# Nanobody substitutions at a sulfiredoxin interface

The target is sulfiredoxin from Sarcoptiformes.

Target sequence: MSSDKLTSIHTAQIDEIHDVPLIVIRRPIPPVLDEVKVKSLMETYKTNPNQIPPIDVMWIKGSEGGNYYYSFGGCHRFEAVKRLKMEKIKCKLFQTSADDLLFYLGTKPDLK

Starting nanobody, numbered sequentially: QVQLVESGGGVVQPGRSLRLSCAASGSFSYVIEMGWYRQAPGKQRELVASINYIPRETNYADSVKGRFTISRDNSKNTMYLQMNSLKPEDTAVYYCYAQGYVYSSGGPAEQYDYWGQGTQVTVSS

Predicted starting complex, target first:
Amino acid sequence: MSSDKLTSIHTAQIDEIHDVPLIVIRRPIPPVLDEVKVKSLMETYKTNPNQIPPIDVMWIKGSEGGNYYYSFGGCHRFEAVKRLKMEKIKCKLFQTSADDLLFYLGTKPDLK
Amino acid sequence: QVQLVESGGGVVQPGRSLRLSCAASGSFSYVIEMGWYRQAPGKQRELVASINYIPRETNYADSVKGRFTISRDNSKNTMYLQMNSLKPEDTAVYYCYAQGYVYSSGGPAEQYDYWGQGTQVTVSS
């Protein structure tokens, strides 16, 4: 079995960081949150934000040119930024397809 | 609501230049993509050029690469299309396009696409 396409995606997407508005990011899976972790991250965002790594965000082009942004990891960082009422969060963007959403959602939404 | 108004179209001779402007008014909470499409009589609307903001990316149709340049002046909330070395096949109505998010009353922000009314560009001798 070949996994060369997946391996190439992992190596190709390491170095691009963006400040992305929270309102753009879709998180369809409810988070499981450790309150101690969230509060610790909130303090770190206030005092030394450069120590917090970016969250991963999937960028998907729809069939009619729409732009869609999905995040599945980084729930504590996302929650911390949300509670602090920050507008944007640091993200690494990975261009991919709606097919990859099947892994996370069990279905492929019709993204246009 | 967001409104897009194009300007700068006209009649020009082949080989000449035009600059199109697209002024945006109203309120997006955040703009995702802006660009230009064109439609010649009897043809489908086609992408000419676009700017994506997440990630920062500029795209051009193959037929205009090297001749057209898209840009934006954030201070004026205006997007431009510089069209050099115009050819008769560039004759079309040019439409400004923007995609973004708008906060809705009592609900989550919604994604919207907006189109201008179009400006005619005619390239003929």

All structures and binding effects described here are predicted by computation and have not been measured in the laboratory.

## CDR1, CDR3 and the target's Ile23–Val24 patch

Step 1 combines I32V in CDR1 with A109G in CDR3. Ile32 packs against target Val24, Asn67 and Tyr69, and Ala109 against target Ile23. The pair is predicted to improve binding and becomes the baseline. Val32 only grazes its former partners, while Gly109 forms a main-chain hydrogen bond with the backbone of Ile23. Glycine's small size and flexibility may permit this close approach, although either substitution could account for the gain.

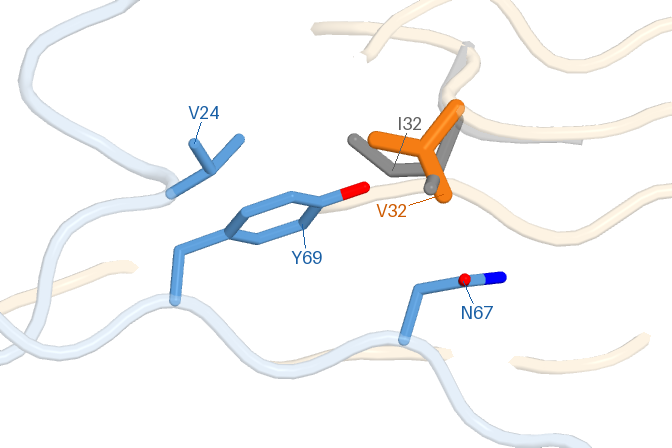
I32V beside target Val24, Asn67 and Tyr69, with the old side chain gray, the new one orange and target residues blue. These views use one predicted model apiece and draw its polar contacts as dashes; the discussion ignores those that don't recur across predictions.

## CDR2 and the target's strands

Step 2 introduces R56P and E57I in CDR2, where Arg56 brushes target His18 and Glu57 brushes target Trp59. With these made, binding is likely to be better, and both are carried forward. Pro56 packs on His18, taking over from binder Pro55, and Ile57 packs on Trp59. Nonpolar side chains plausibly cover these rings better than flexible, charged ones.

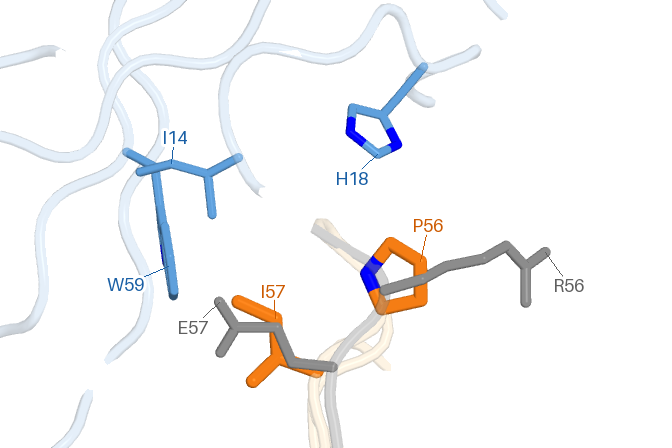
R56P and E57I with target Ile14, His18 and Trp59.

## Polar and nonpolar contacts across the loops

Step 3 makes E33N in CDR1 and P108N and G109I in CDR3. Glu33 forms a salt bridge with target Lys61 and a hydrogen bond with target Asn67. Pro108 lies lightly against target Ile23 and Ile25, and Gly109 bonds to the Ile23 backbone. The variant is modelled as a severely compromised binder and is discarded. Asn33 bonds to the backbone of target Gly65, Asn108 has no stable partner, and Ile109 merely packs on Ile23. The nanobody shifts, and its Gln99 and Gln111 lose hydrogen bonds. Removing a charge pair and a backbone link together probably unsettles the pose.

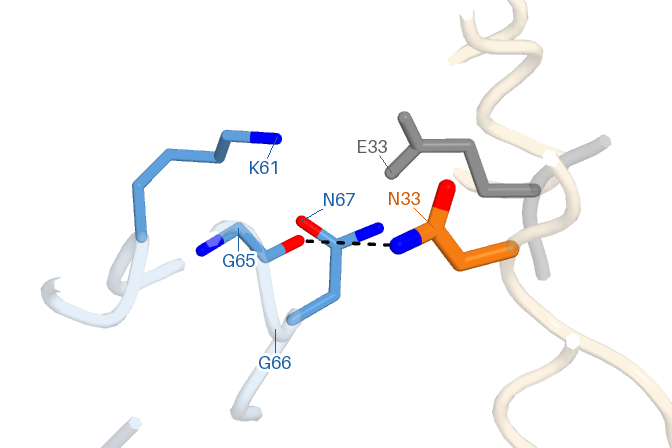
E33N with target Lys61, Gly65, Gly66 and Asn67.

Step 4 pairs I54L in CDR2 with G109Y. Ile54 packs on target Val20, Pro21 and Tyr69 and makes a backbone hydrogen bond to Tyr69, while Gly109 holds the target Ile23 backbone. This variant should bind less tightly than the baseline, which stands. Leu54 keeps its bond but trades Pro21 for target His18 and Leu93. Tyr109 packs on Ile23 without the backbone bond, and binder Tyr103 loses that contact, suggesting that bulk at 109 displaces a neighbour.

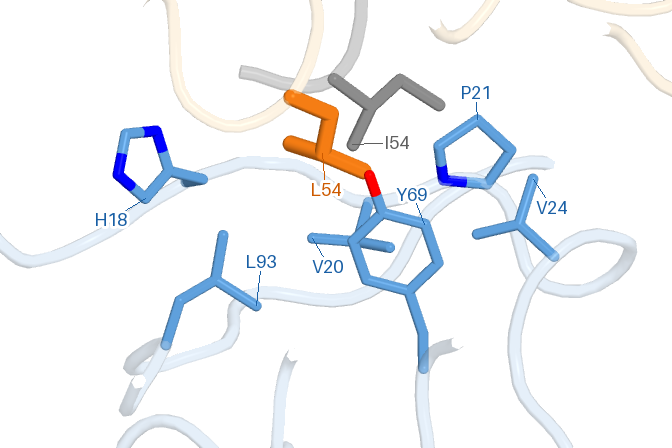
I54L with target His18, Val20, Pro21, Val24, Tyr69 and Leu93.

Step 5 applies Y101M and P108F in CDR3. Tyr101 covers target Ile23 and Val24 and bonds to the target Asn67 backbone, whereas Pro108 is peripheral. The variant is predicted to associate less readily and is not retained. Met101 keeps only Val24, and Phe108 finds no lasting contact. Methionine presumably cannot replace a residue that offers both a broad ring and a hydroxyl.

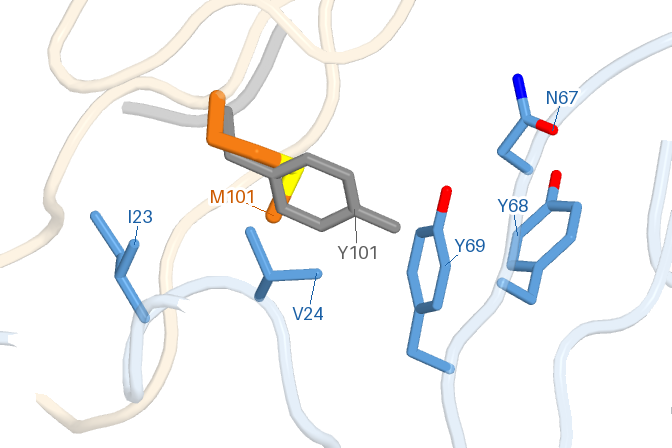
Y101M with target Ile23, Val24, Asn67, Tyr68 and Tyr69.

Step 6 combines V32A with P55Q in CDR2. Val32 skims target Val24, Asn67 and Tyr69, and Pro55 packs on target Trp59 and Leu93. Predicted binding falls sharply, so the baseline is kept. Ala32 loses steady contact, while Gln55 adds packing on target His18 and a hydrogen bond to Tyr69. However, the pose moves, breaking binder Glu33's salt bridge and binder Ile54's backbone bond. Proline's rigidity or valine's bulk may be needed to position the loops.

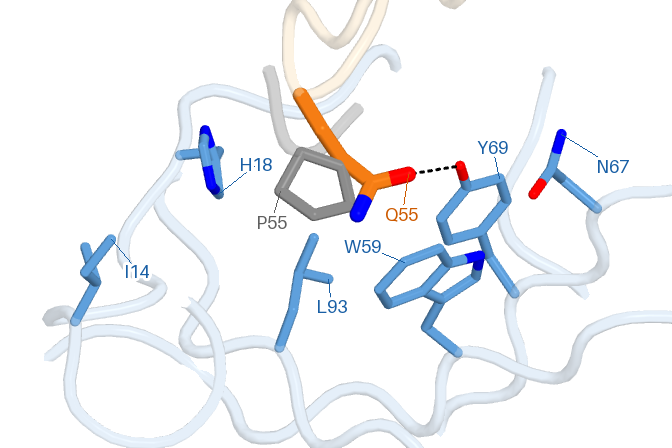
P55Q with target Ile14, His18, Trp59, Asn67, Tyr69 and Leu93.

Step 7 tests I54T and I57L. Ile54 rests on target Val20, Pro21 and Tyr69, and Ile57 on target Trp59. The pair is expected to worsen binding and is dropped. Leu57 still packs on Trp59, and Thr54 preserves the backbone bond but loses Pro21. Threonine, smaller and more polar, probably suits this hydrophobic surface less well.

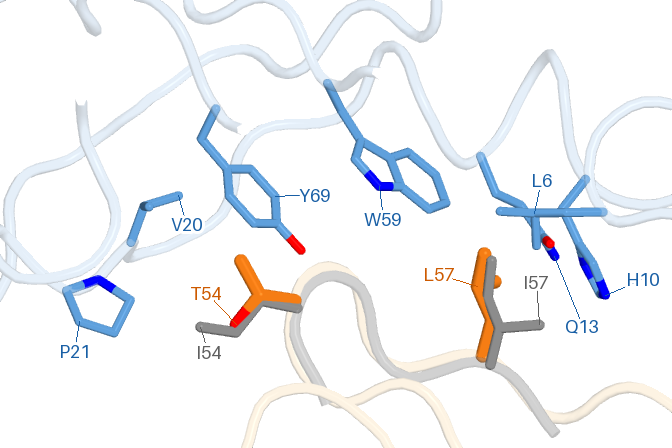
I54T and I57L with target Leu6, His10, Gln13, Val20, Pro21, Trp59 and Tyr69.

Step 8 brings together Y30N in CDR1 and Q99N and P108R in CDR3. Tyr30 packs on target Pro21, Ile23 and Lys88 and bonds to target Glu87. Gln99 packs on target Gly66 and bonds to target Gly65 and Asn67, and Pro108 makes only glancing contact. Binding is likely to be comparable, and the baseline stays. Asn30 retains just Ile23, Asn99 retains a bond to Asn67, and Arg108 has no steady partner. Binder Gly109 also loses its backbone bond. The contacts do not explain why these losses are tolerated.

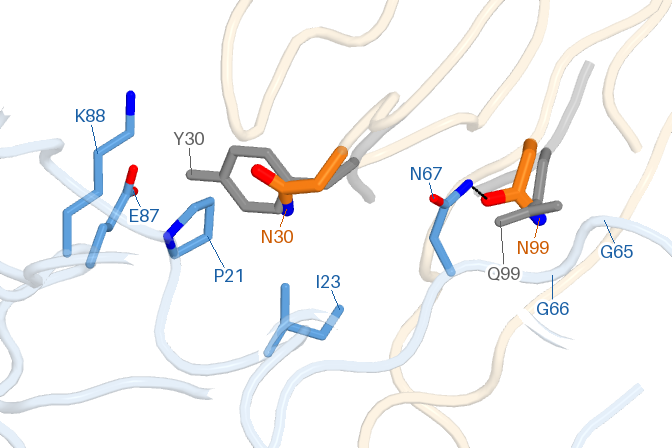
Y30N and Q99N with target Pro21, Ile23, Gly65, Gly66, Asn67, Glu87 and Lys88.

Step 9 makes I54Q and P108V, replacing the isoleucine on target Val20, Pro21 and Tyr69 and the proline beside target Ile23 and Ile25. The variant is modelled as a poorer binder and is set aside. Gln54 keeps the old contacts and adds a bond to the target Asp19 backbone. Val108 disengages, and binder Gly109's bond disappears. Placing an amide on a nonpolar patch may cost more than its new bond returns, or CDR3 may loosen without proline.

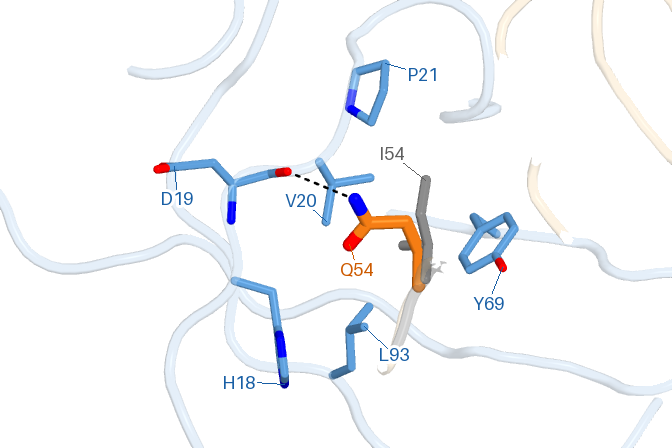
I54Q with target His18, Asp19, Val20, Pro21, Tyr69 and Leu93.

## The surface around target Asn67

Step 10 combines V32Y and Y101I. Val32 lightly touches target Val24, Asn67 and Tyr69, while Tyr101 packs on target Ile23 and Val24 and bonds to the Asn67 backbone. The variant should bind far less tightly and is rejected. Tyr32 packs on the residues valine only grazed, but Ile101 scarcely reaches the target and binder Gly109 loses its bond. A ring at 32 apparently cannot replace one at 101, and may crowd the interface.

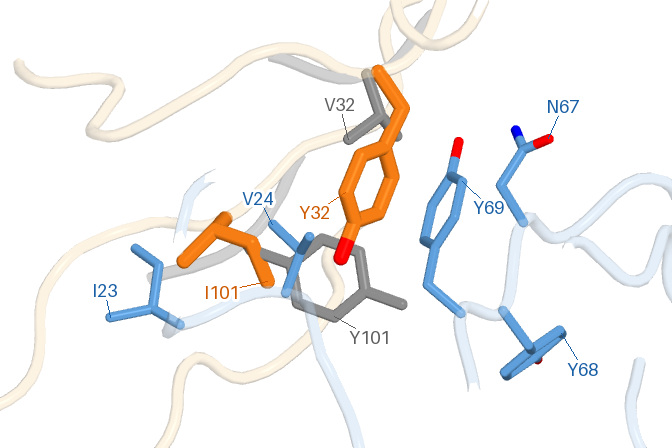
V32Y and Y101I with target Ile23, Val24, Asn67, Tyr68 and Tyr69.

Step 11 introduces V32A, N52G in CDR2 and Y103R in CDR3. Val32 and Asn52 both skim target Asn67 and Tyr69, with Asn52 also near target Trp59 and Lys61, and Tyr103 packs on target Ile23. The variant is predicted to associate much less readily and is abandoned. No reliable bound arrangement emerges, so contacts cannot explain the result. Trimming positions 32 and 52 together may remove support for the loops.

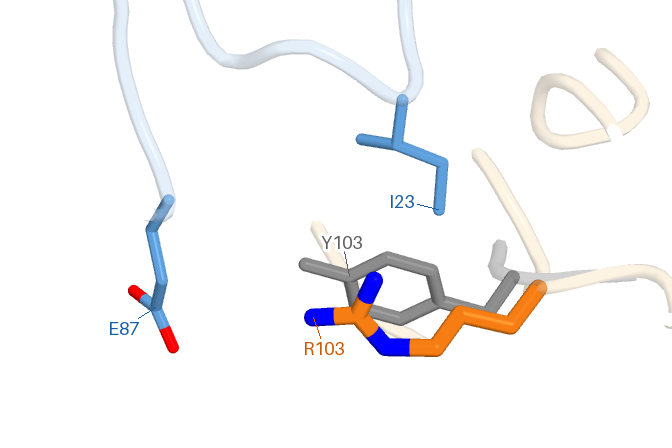
Y103R with target Ile23 and Glu87.

Step 12 pairs N52E with Y103R, again replacing the asparagine near target Trp59 and Lys61 and the tyrosine on target Ile23. Predicted binding is down, and the baseline is unchanged. Glu52 packs on Trp59 and forms a salt bridge with Lys61, while Arg103 still packs on Ile23. These contacts reveal no clear cause, though binder Glu33 already pairs with that lysine and arginine may cover isoleucine less well than tyrosine.

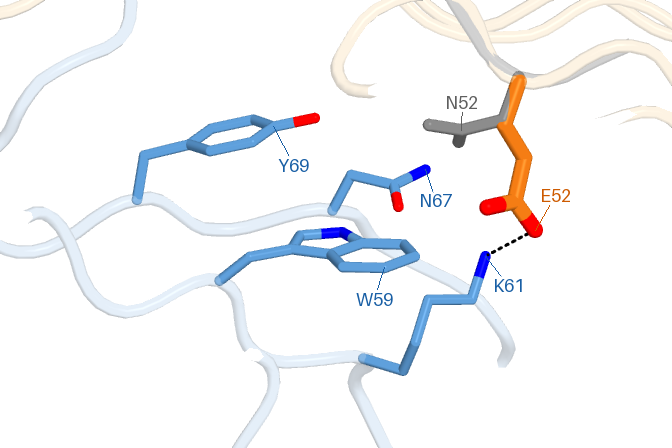
N52E with target Trp59, Lys61, Asn67 and Tyr69.

Step 13 tests V32L and P108F. Val32 sits loosely against target Val24, Asn67 and Tyr69, and Pro108 against target Ile23 and Ile25. The pair is expected to weaken binding and is not adopted. Leu32 packs on Asn67 and Tyr69, and Phe108 brushes Ile23, but binder Tyr101 and Gly109 lose their bonds to the target backbone. Extra bulk may push CDR3 out of register.

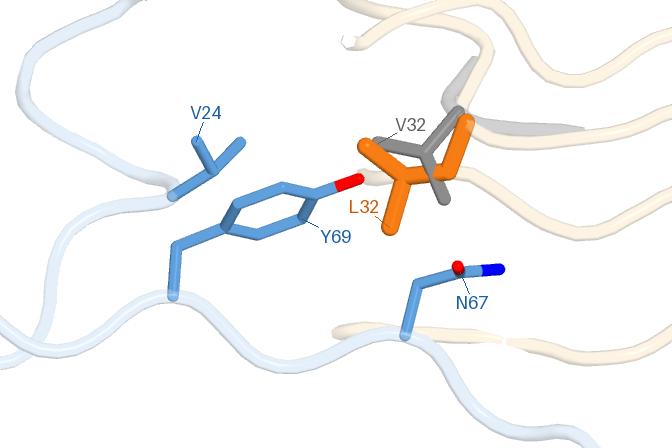
V32L with target Val24, Asn67 and Tyr69.

Step 14 makes Y30I and E33L. Tyr30 contacts target Pro21, Ile23, Glu87 and Lys88, and Glu33 engages target Lys61 and Asn67. Binding is likely to be poorer, so neither is kept. Ile30 retains Pro21 and Ile23, while Leu33 only skims target Gly65 to Asn67, and binder Gln99 loses hydrogen bonds. Because step 8 tolerates a change at 30, the missing salt bridge is the likelier cause.

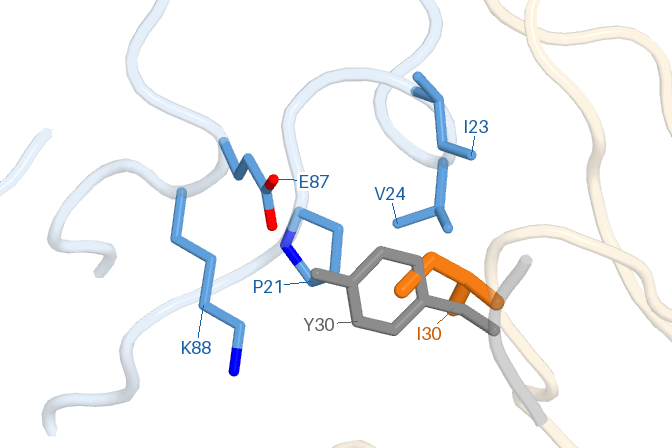
Y30I with target Pro21, Ile23, Val24, Glu87 and Lys88.

## CDR3 and the target's Gly65–Tyr68 segment

Step 15 combines Y53L in CDR2 with S104N and Q111M in CDR3. Tyr53 and Ser104 have no stable target contacts, while Gln111 bonds to the target Asn67 backbone and packs on target Tyr68. The variant is modelled as an improved binder and becomes the baseline. Leu53 and Asn104 remain unengaged. Met111 gives up the bond and packs on target Gly66 and Tyr68, and binder Pro55 regains target His18. Methionine's flexible, nonpolar chain may suit the tyrosine ring, but indirect effects from the other substitutions cannot be excluded.

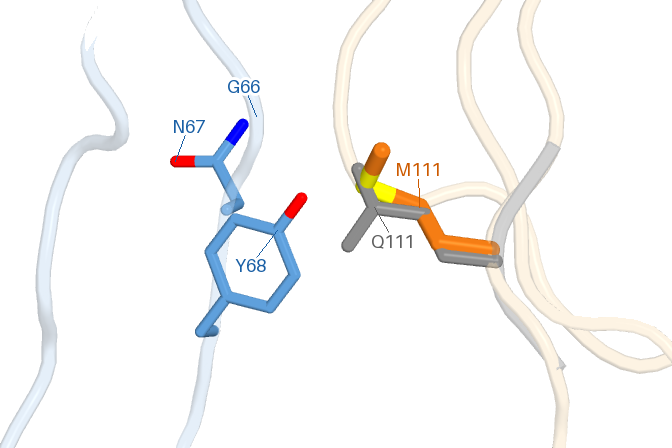
Q111M with target Gly66, Asn67 and Tyr68.

Step 16 applies Q99L and P108R. Gln99 bonds to target Gly65 and Asn67 and packs on target Gly66, and Pro108 brushes target Ile23 and Ile25. The variant should bind less tightly and is not carried forward. Leu99 keeps only the packing, Arg108 approaches the like charge of target Arg26, and binder Gly109's bond is lost. Since P108R is tolerated alongside Asn99 in step 8, losing the amide is a plausible cause, perhaps compounded by repulsion.

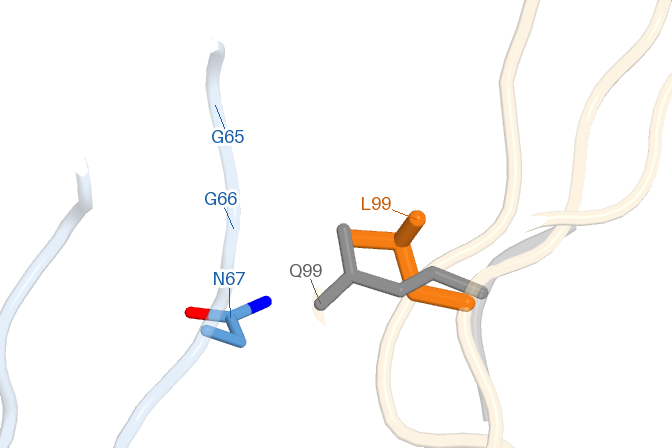
Q99L with target Gly65, Gly66 and Asn67.

## The resulting interface

The best design is the step 15 variant, carrying I32V, Y53L, R56P, E57I, S104N, A109G and Q111M. It is predicted to bind far better than the starting nanobody, with a confidently modelled interface.

Final sequence: QVQLVESGGGVVQPGRSLRLSCAASGSFSYVVEMGWYRQAPGKQRELVASINLIPPITNYADSVKGRFTISRDNSKNTMYLQMNSLKPEDTAVYYCYAQGYVYNSGGPGEMYDYWGQGTQVTVSS

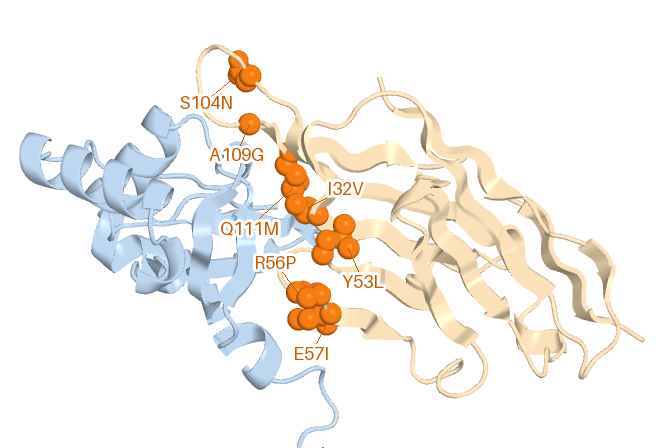
The final complex, with the target pale blue, the binder pale orange and side chains that differ from the start shown as orange spheres.

Because substitutions come in groups, preferences at individual positions remain inferences. The predictions favor nonpolar coverage of the target's strands, with binder Ile54 on Val20, Pro21 and Tyr69, and binder Pro55, Pro56 and Ile57 across His18, Trp59 and Leu93. They favor tyrosines at binder positions 101 and 103 over target Ile23, glycine at 109 against its backbone, and methionine at 111 on target Tyr68. The polar region appears to want an acid at 33 for target Lys61 and amides at 52 and 99 for target Asn67. Position 30 seems more permissive.

The predictions disfavor shrinking or enlarging binder Val32, placing bulk at 109, removing the ring at 101, and using nonpolar residues at 33 or 99. Replacing binder Pro108 brings no predicted gain, and added contacts tend not to help when existing polar anchors are lost.